The target was large ribosomal subunit protein bL17 from Deinococcus geothermalis: MRHGKAGRKLNRNSSARVALARAQATALLREGRIQTTLTKAKELRPYVEKLITTAKGGDLHARRLIARDIHDKDVVRKVMNEVAPRYAERQGGYTRILRVGTRRGDGVTMALIELV

The starting binder was an 87-residue minibinder: GEEADPNTEEGREPRREELEESTPQFVKFLENQDIEVSPEGEAVIRALIRQQQARNGGRDFTDDDYYVLAMKITRAVRAVVRAEAAQ

A model of the two together, with the target as the first chain:
């Protein structure tokens, strides 16, 4: 059915959403904590924890995999040299999500996601 | 804060929709992080989007373009917030 019609506006909108998720993950890894909506925090958690687990490999291959998603070189360095080693003895569970109230206007549940 | 009904236009004008959607998307991205976007902050967002468009020679933004913009915009808007707080 769709064997040649790919690449419409779908790529543009999907690219923006993916890119913003990557930017949030970058911010979390850089700052150790960020505030966002509960839904975004729940989506972000498995993504960030996979990046940390990958970084625990500690080698050039792991670094290259992280760098595909995190373009900020300083953050990649921090993940490889500081963040991942912190969790060497742990299997997952590197983040926690705390509800911090509701946003004015739309009542969306806001959350804090942080590295433990 | 949704600014509009999600049943808005299926506007398919690729370039114009991308420009008009990108600014609100970045504003929401920052507000979701508890970064308040003033009129000056929004002007900075728009200027950075236009600057990236000029670099691309008018080509559509790639995934990496959005990522780089998100990082630049966050840094620049945080600087605006700090400058405004110092006044």
């Amino acid at each position: 059915m769709r064997h040649g019609k790919a690449g419409r506006k779908l790529n543009r909108n999907s690219s923006a959403r993916v890119a913003l998720a990557r930017a949030q993950a970058t911010a979390l890894l850089r700052e150790g904590r960020i505030q966002t909506t509960l839904t975004k925090a729940k989506e972000l958690r498995p993504y960030v924890e996979k990046l940390i687990t990958t970084a625990k490999g500690g080698d050039l291959h792991a670094r290259r995999l992280i760098a595909r998603d995190i373009h900020d070189k300083d953050v990649v360095r921090k993940v490889m040299n500081e963040v991942a080693p912190r969790y060497a003895e742990r299997q997952g569970g590197y983040t926690r999500i705390l509800r911090v109230g509701t946003r004015r206007g739309d009542g969306v549940t806001m959350a804090l996601i942080e590295l433990v | 804060g949704e600014e509009a009904d999600p049943n808005t236009e299926e506007g398919r004008e690729p370039r114009r929709e991308e420009l008009e959607e990108s600014t609100p998307q970045f504003v929401k991205f920052l507000e979701n992080q508890d970064i308040e976007v003033s009129p000056e902050g929004e002007a900075v967002i728009r200027a950075l989007i236009r600057q990236q468009q000029a670099r691309n020679g008018g080509r559509d933004f790639t995934d990496d373009d959005y990522y780089v913009l998100a990082m630049k915009i966050t840094r620049a808007v945080r600087a605006v917030v700090r400058a405004e707080a110092a006044q």

The site on the target combined a helical surface bearing Ala16, Ala19, Leu20 and Ala23, strand residues including Thr36, Thr37 and Arg103, and a loop around His71. All structures and outcomes here were computed, and nothing was measured at the bench. Every replacement was made in the binder, and each mutant was compared with the parent sequence, meaning the best design up to that point.

## Mutant 1: Asn32Asp

Asn32Asp, in helix 1, ranked higher and was kept. The starting binder could not be placed reliably on the target, but the mutant could, with Asp32 resting on target Thr37 and forming a salt bridge to target Arg103. The added negative charge probably helped fix its position.

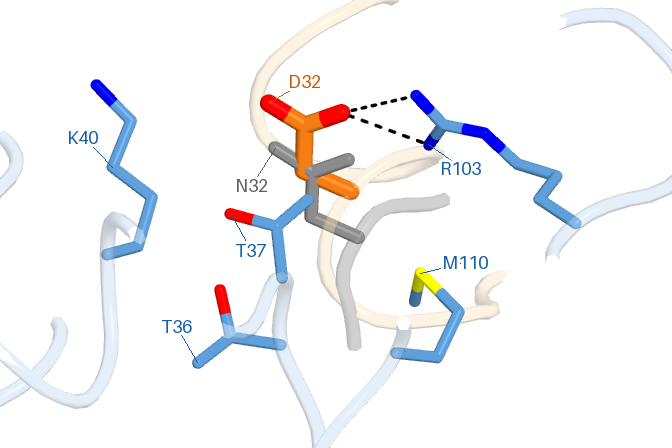
Asn32Asp, with the old side chain gray, the new one orange, and target residues including Thr37 and Arg103 blue. The close-ups each come from a single predicted structure, whose polar contacts are dashed; a bond that most other predictions lack is treated as absent in the text.

## Mutant 2: Phe61Asp, Met71Thr

Together, Phe61Asp and Met71Thr were computed to be highly unfavorable, leaving no dependable binding mode. Met71, in helix 3, had lain against target Ala23 and Thr26, which a shorter threonine might not reach. Binder loop residue Phe61 had no consistent target contact, though it may have supported the fold.

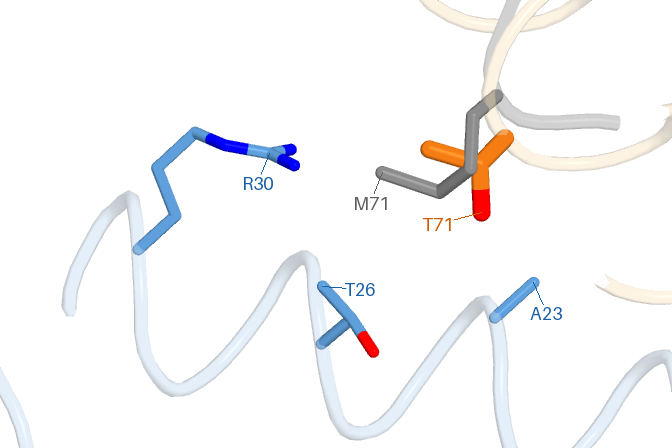
Met71Thr near target Ala23, Thr26 and Arg30.

## Mutant 3: Phe26Ile

With Phe26Ile, the modelled interaction got much weaker. The helix 1 ring had leaned on target Leu20, and without it the binder's placement became uncertain. Isoleucine is also hydrophobic, so the ring's size or flat shape probably mattered.

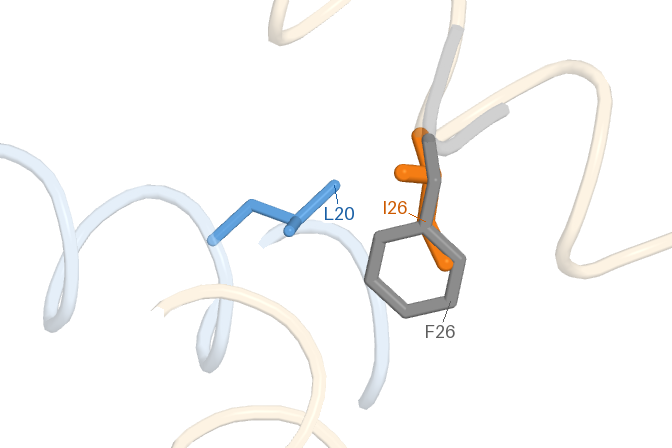
Phe26Ile beside target Leu20.

## Mutant 4: Gln25Arg, Gln33Asp, Met71Val

Gln25Arg, Gln33Asp and Met71Val ranked far lower as a set, with no convincing complex. In helix 1, Gln25 had hydrogen bonded to target Asn13, while Gln33 only grazed target Gln24 and Gln35. Shortening binder Met71 was again a plausible cause, but the effects could not be separated.

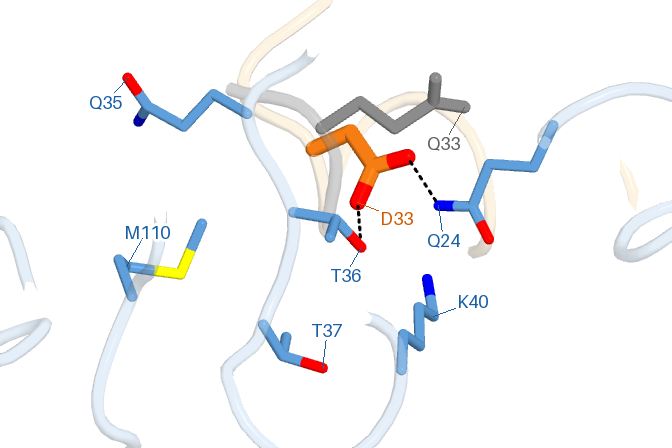
Gln33Asp near target Gln24, Gln35 and Thr36.

## Mutant 5: Tyr67Asn

Tyr67Asn was predicted to weaken binding greatly. This helix 3 tyrosine had nestled against target Arg22, Ala23 and His71, hydrogen bonding to the target's Thr26 and His71 backbone. Asparagine was probably too short to span that patch, and no reliable pose remained.

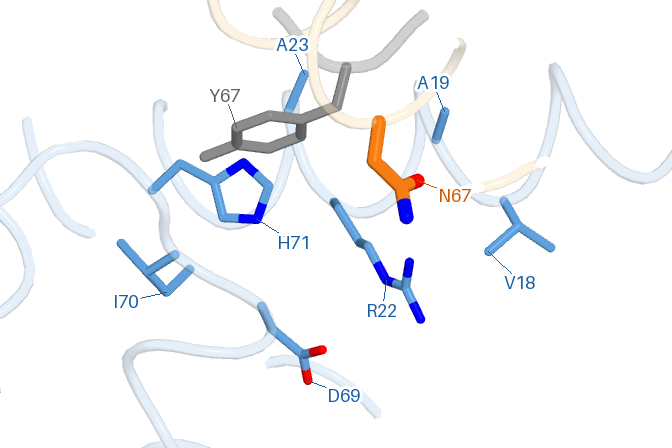
Tyr67Asn near target Arg22, Ala23 and His71.

## Mutant 6: Phe29Gln

Phe29Gln badly underperformed in silico. From helix 1, Phe29 had covered target Leu20, Ala23 and Gln24. A flexible polar amide likely made a poor substitute on this largely nonpolar surface, and the docking became ill defined.

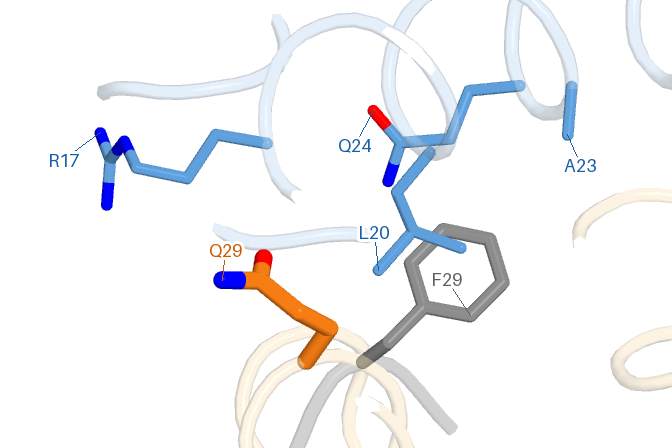
Phe29Gln near target Leu20, Ala23 and Gln24.

## Mutant 7: Asp32Ser, Tyr66Gln, Tyr67Trp

Combining Asp32Ser, Tyr66Gln and Tyr67Trp made the modelled interaction far weaker and its geometry uncertain. Serine removed the charge that had paired with target Arg103, glutamine replaced a helix 3 ring lying over target Ser15, Ala16 and Ala19, and tryptophan lacked the hydroxyl of binder Tyr67. Any of these could have contributed.

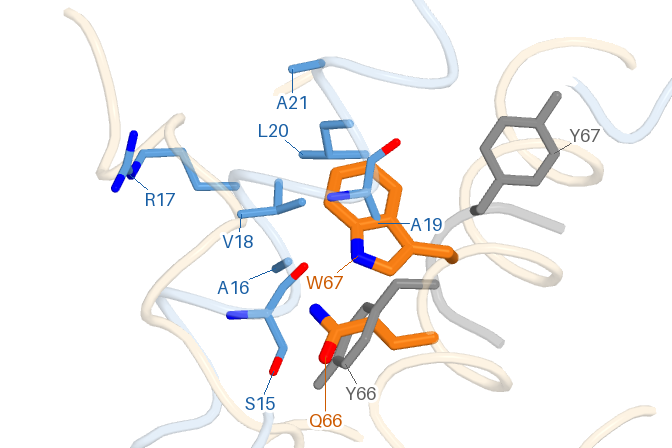
Tyr67Trp and Tyr66Gln overlaid on the parent's pose, near target Ser15, Ala16 and Ala19.

## Mutant 8: Asp63Glu

Asp63Glu ranked far higher and became the parent sequence. Asp63, in helix 3, had hydrogen bonded to target Ser15. Glutamate instead lay along target Val18 and Ala19 and formed a salt bridge with target Arg22, suggesting that the extra methylene carried the same charge to a better partner. Binder Glu21 also gained contact with target Arg12.

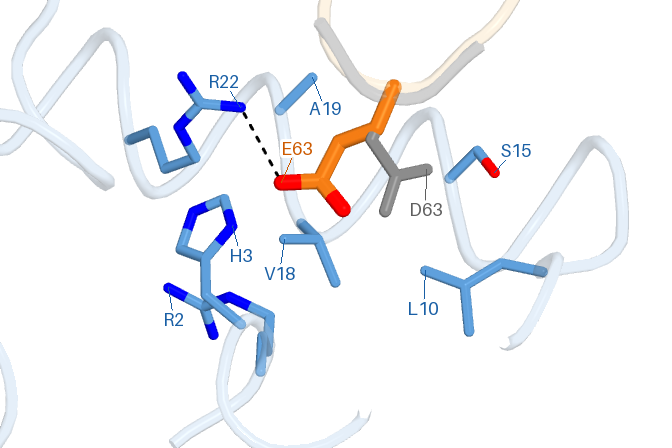
Asp63Glu near target Ser15, Val18, Ala19 and Arg22.

## Mutant 9: Gln33Asn, Asp34Gly

Gln33Asn with Asp34Gly was computed to be favorable, and both were carried forward. Where binder Gln33 had only brushed the surface, Asn33 hydrogen bonded to target Gln24 and Thr36. Binder Asp32 added a backbone hydrogen bond to target Thr36, while Glu21 left target Arg12. Loop position 34 stayed peripheral, although glycine's flexibility may have helped its neighbors settle.

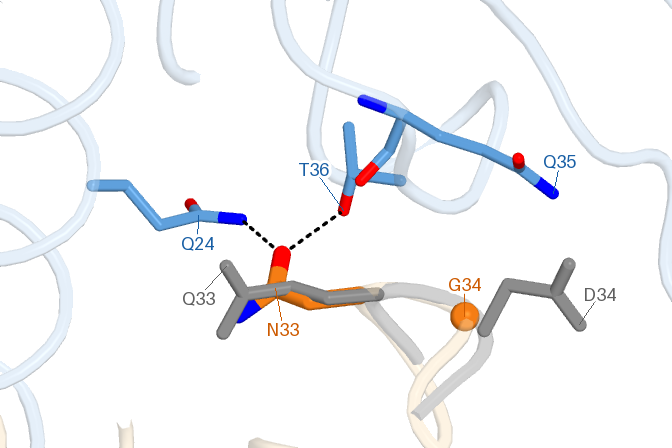
Gln33Asn and Asp34Gly near target Gln24, Gln35 and Thr36.

## Mutant 10: Asp60Ser

Asp60Ser left the ranking essentially unchanged and was not kept. Neither side chain at this loop position engaged the target consistently.

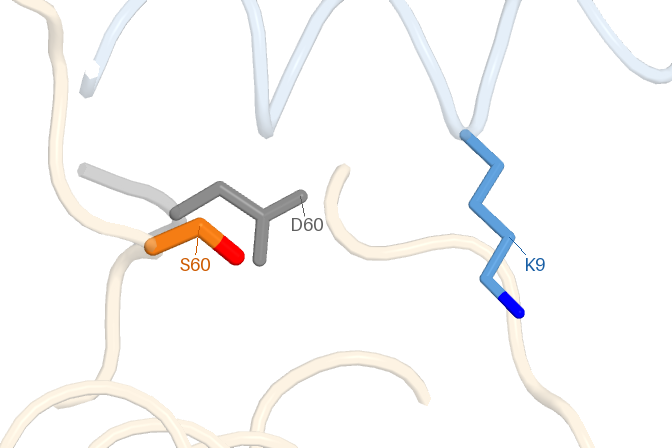
Asp60Ser with target Lys9.

## Mutant 11: Arg59Ser

Arg59Ser was computed to be about neutral, so the parent sequence stood. This loop position also lacked lasting target contact before and after. Binder Glu21 returned to target Arg12 without evident benefit.

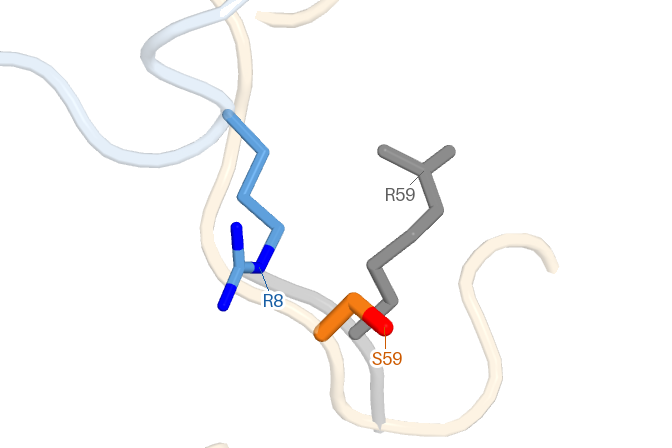
Arg59Ser with target Arg8.

## Mutant 12: Phe26Pro, Arg59Pro

Phe26Pro plus Arg59Pro was predicted to weaken binding sharply, and no trustworthy complex emerged. Position 26 was the likelier cause, since proline removed the ring from target Leu20 and could distort helix 1. The loop proline may have added strain.

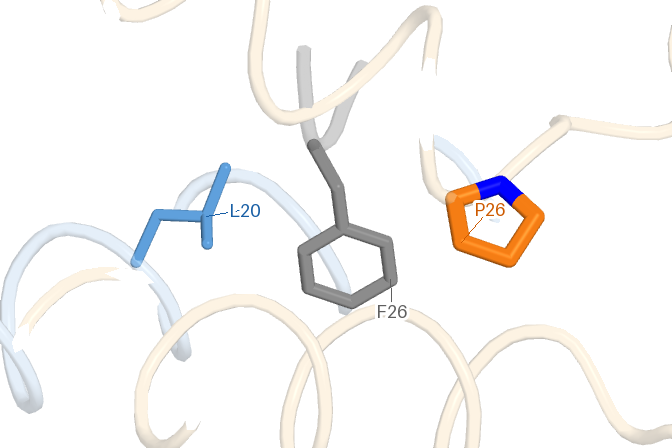
Phe26Pro overlaid on the parent's pose, beside target Leu20.

## Mutant 13: Glu17Gly, Gln25Ile, Asp64Tyr

The mutant carrying Glu17Gly, Gln25Ile and Asp64Tyr outperformed the parent sequence in silico and replaced it. In helix 1, Ile25 traded a hydrogen bond to target Asn13 for nonpolar contact with target Ala16, Gly17 gave up a salt bridge to target Arg12, and Glu21 settled against that arginine. In helix 3, Tyr64 kept contact with target His71 but lost the salt bridge to target Arg22. Better packing may have outweighed the lost charge pairs, though no single replacement could be credited.

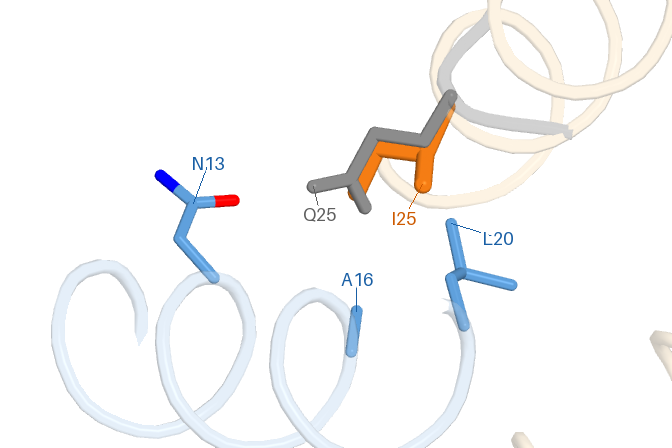
Gln25Ile near target Asn13, Ala16 and Leu20.

## Mutant 14: Tyr67Thr, Met71Lys

Tyr67Thr with Met71Lys ranked much lower, although the binder still docked. Thr67 touched only target His71, losing the tyrosine's hydrogen bonds and wider packing. Lys71 exchanged contact with target Ala23 and Thr26 for a salt bridge to target Asp72, but sat near target Arg30, where repulsion was likely. Binder Asn33 also lost its hydrogen bond to target Thr36.

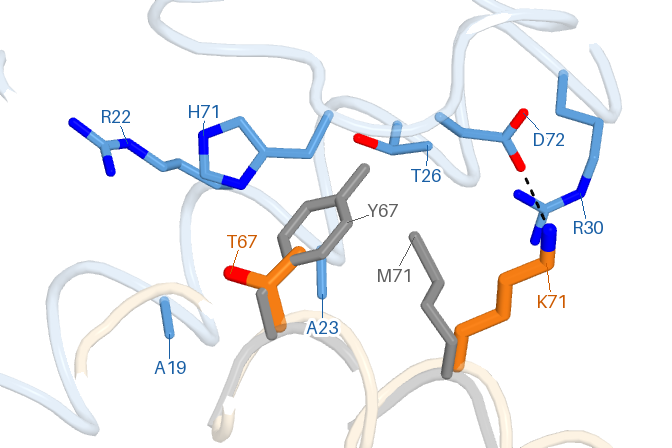
Tyr67Thr and Met71Lys near target Thr26, Arg30, His71 and Asp72.

## Mutant 15: Ile25Val, Tyr66Phe

The modelled interaction hardly changed with Ile25Val and Tyr66Phe, and neither was kept. Val25 left target Ala16 and merely skimmed target Leu20. Phe66 lost target Arg12 but stayed on target Ser15 and Ala16, suggesting that the ring mattered more than its hydroxyl.

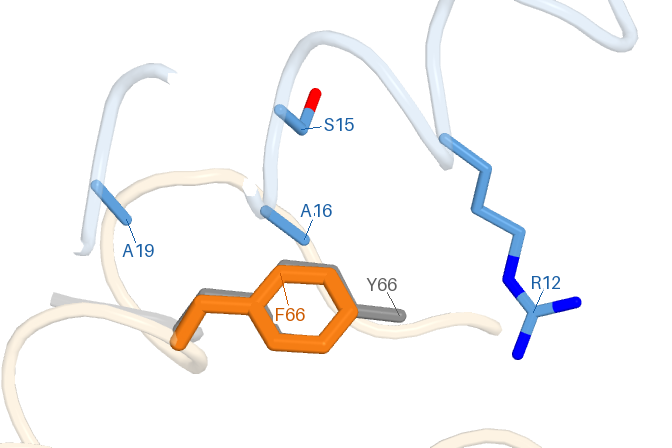
Tyr66Phe near target Arg12, Ser15 and Ala16.

## Mutant 16: Tyr66Trp, Met71Leu

Tyr66Trp and Met71Leu were computed to be strongly unfavorable together, leaving the binder without a clear placement. Tryptophan may have been too bulky against target Arg12, Ser15 and Ala16, or branched leucine may have fitted target Ala23 and Thr26 less well than flexible methionine.

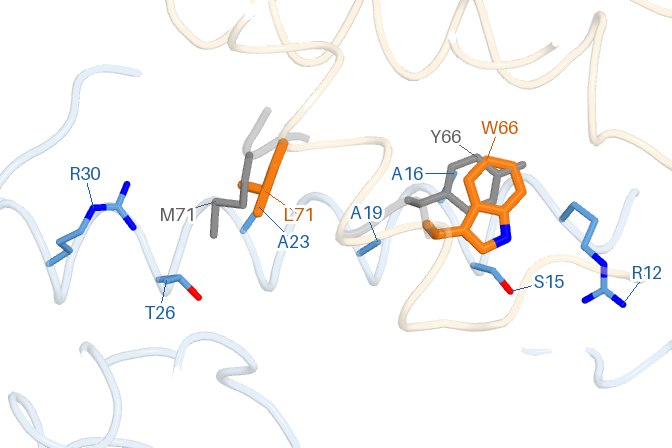
Tyr66Trp and Met71Leu near target Ser15, Ala16, Ala23 and Thr26.

## What the predictions favored

Mutant 13 was the best overall, ranking far above the start with a confidently modelled interface. It carried Glu17Gly, Gln25Ile, Asn32Asp, Gln33Asn, Asp34Gly, Asp63Glu and Asp64Tyr.

Its sequence was: GEEADPNTEEGREPRRGELEESTPIFVKFLEDNGIEVSPEGEAVIRALIRQQQARNGGRDFTEYDYYVLAMKITRAVRAVVRAEAAQ

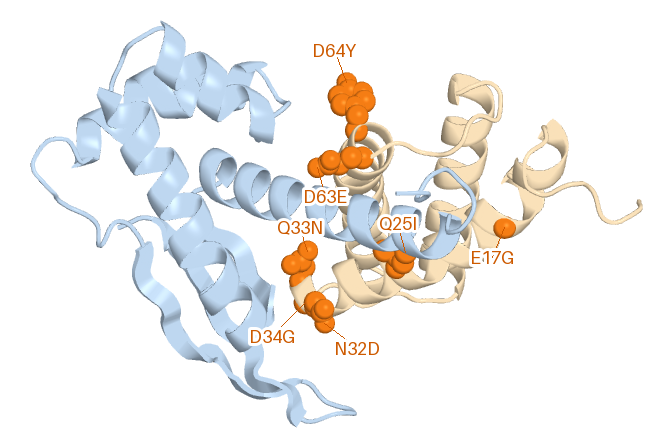
The final complex, with the target pale blue, the binder pale orange, and side chains differing from the start as orange spheres.

The predictions favored aromatic binder residues over the target's helical surface: Phe26 and Phe29 on target Leu20, and Tyr67 spanning target Arg22, Thr26 and His71. They also favored acids able to reach target arginines, with Asp32 meeting Arg103 and Glu63 meeting Arg22. Evidence from combined replacements, and so less certain, supported a short amide at binder position 33, a nonpolar side chain at 25, tyrosine or phenylalanine at 66, and methionine at 71.

Binder loop positions 59 and 60 tolerated serine. The changes to avoid, by these predictions, were smaller or nonaromatic residues at 26, 29 and 67, and probably proline within helix 1 or positive charge beside target Arg30.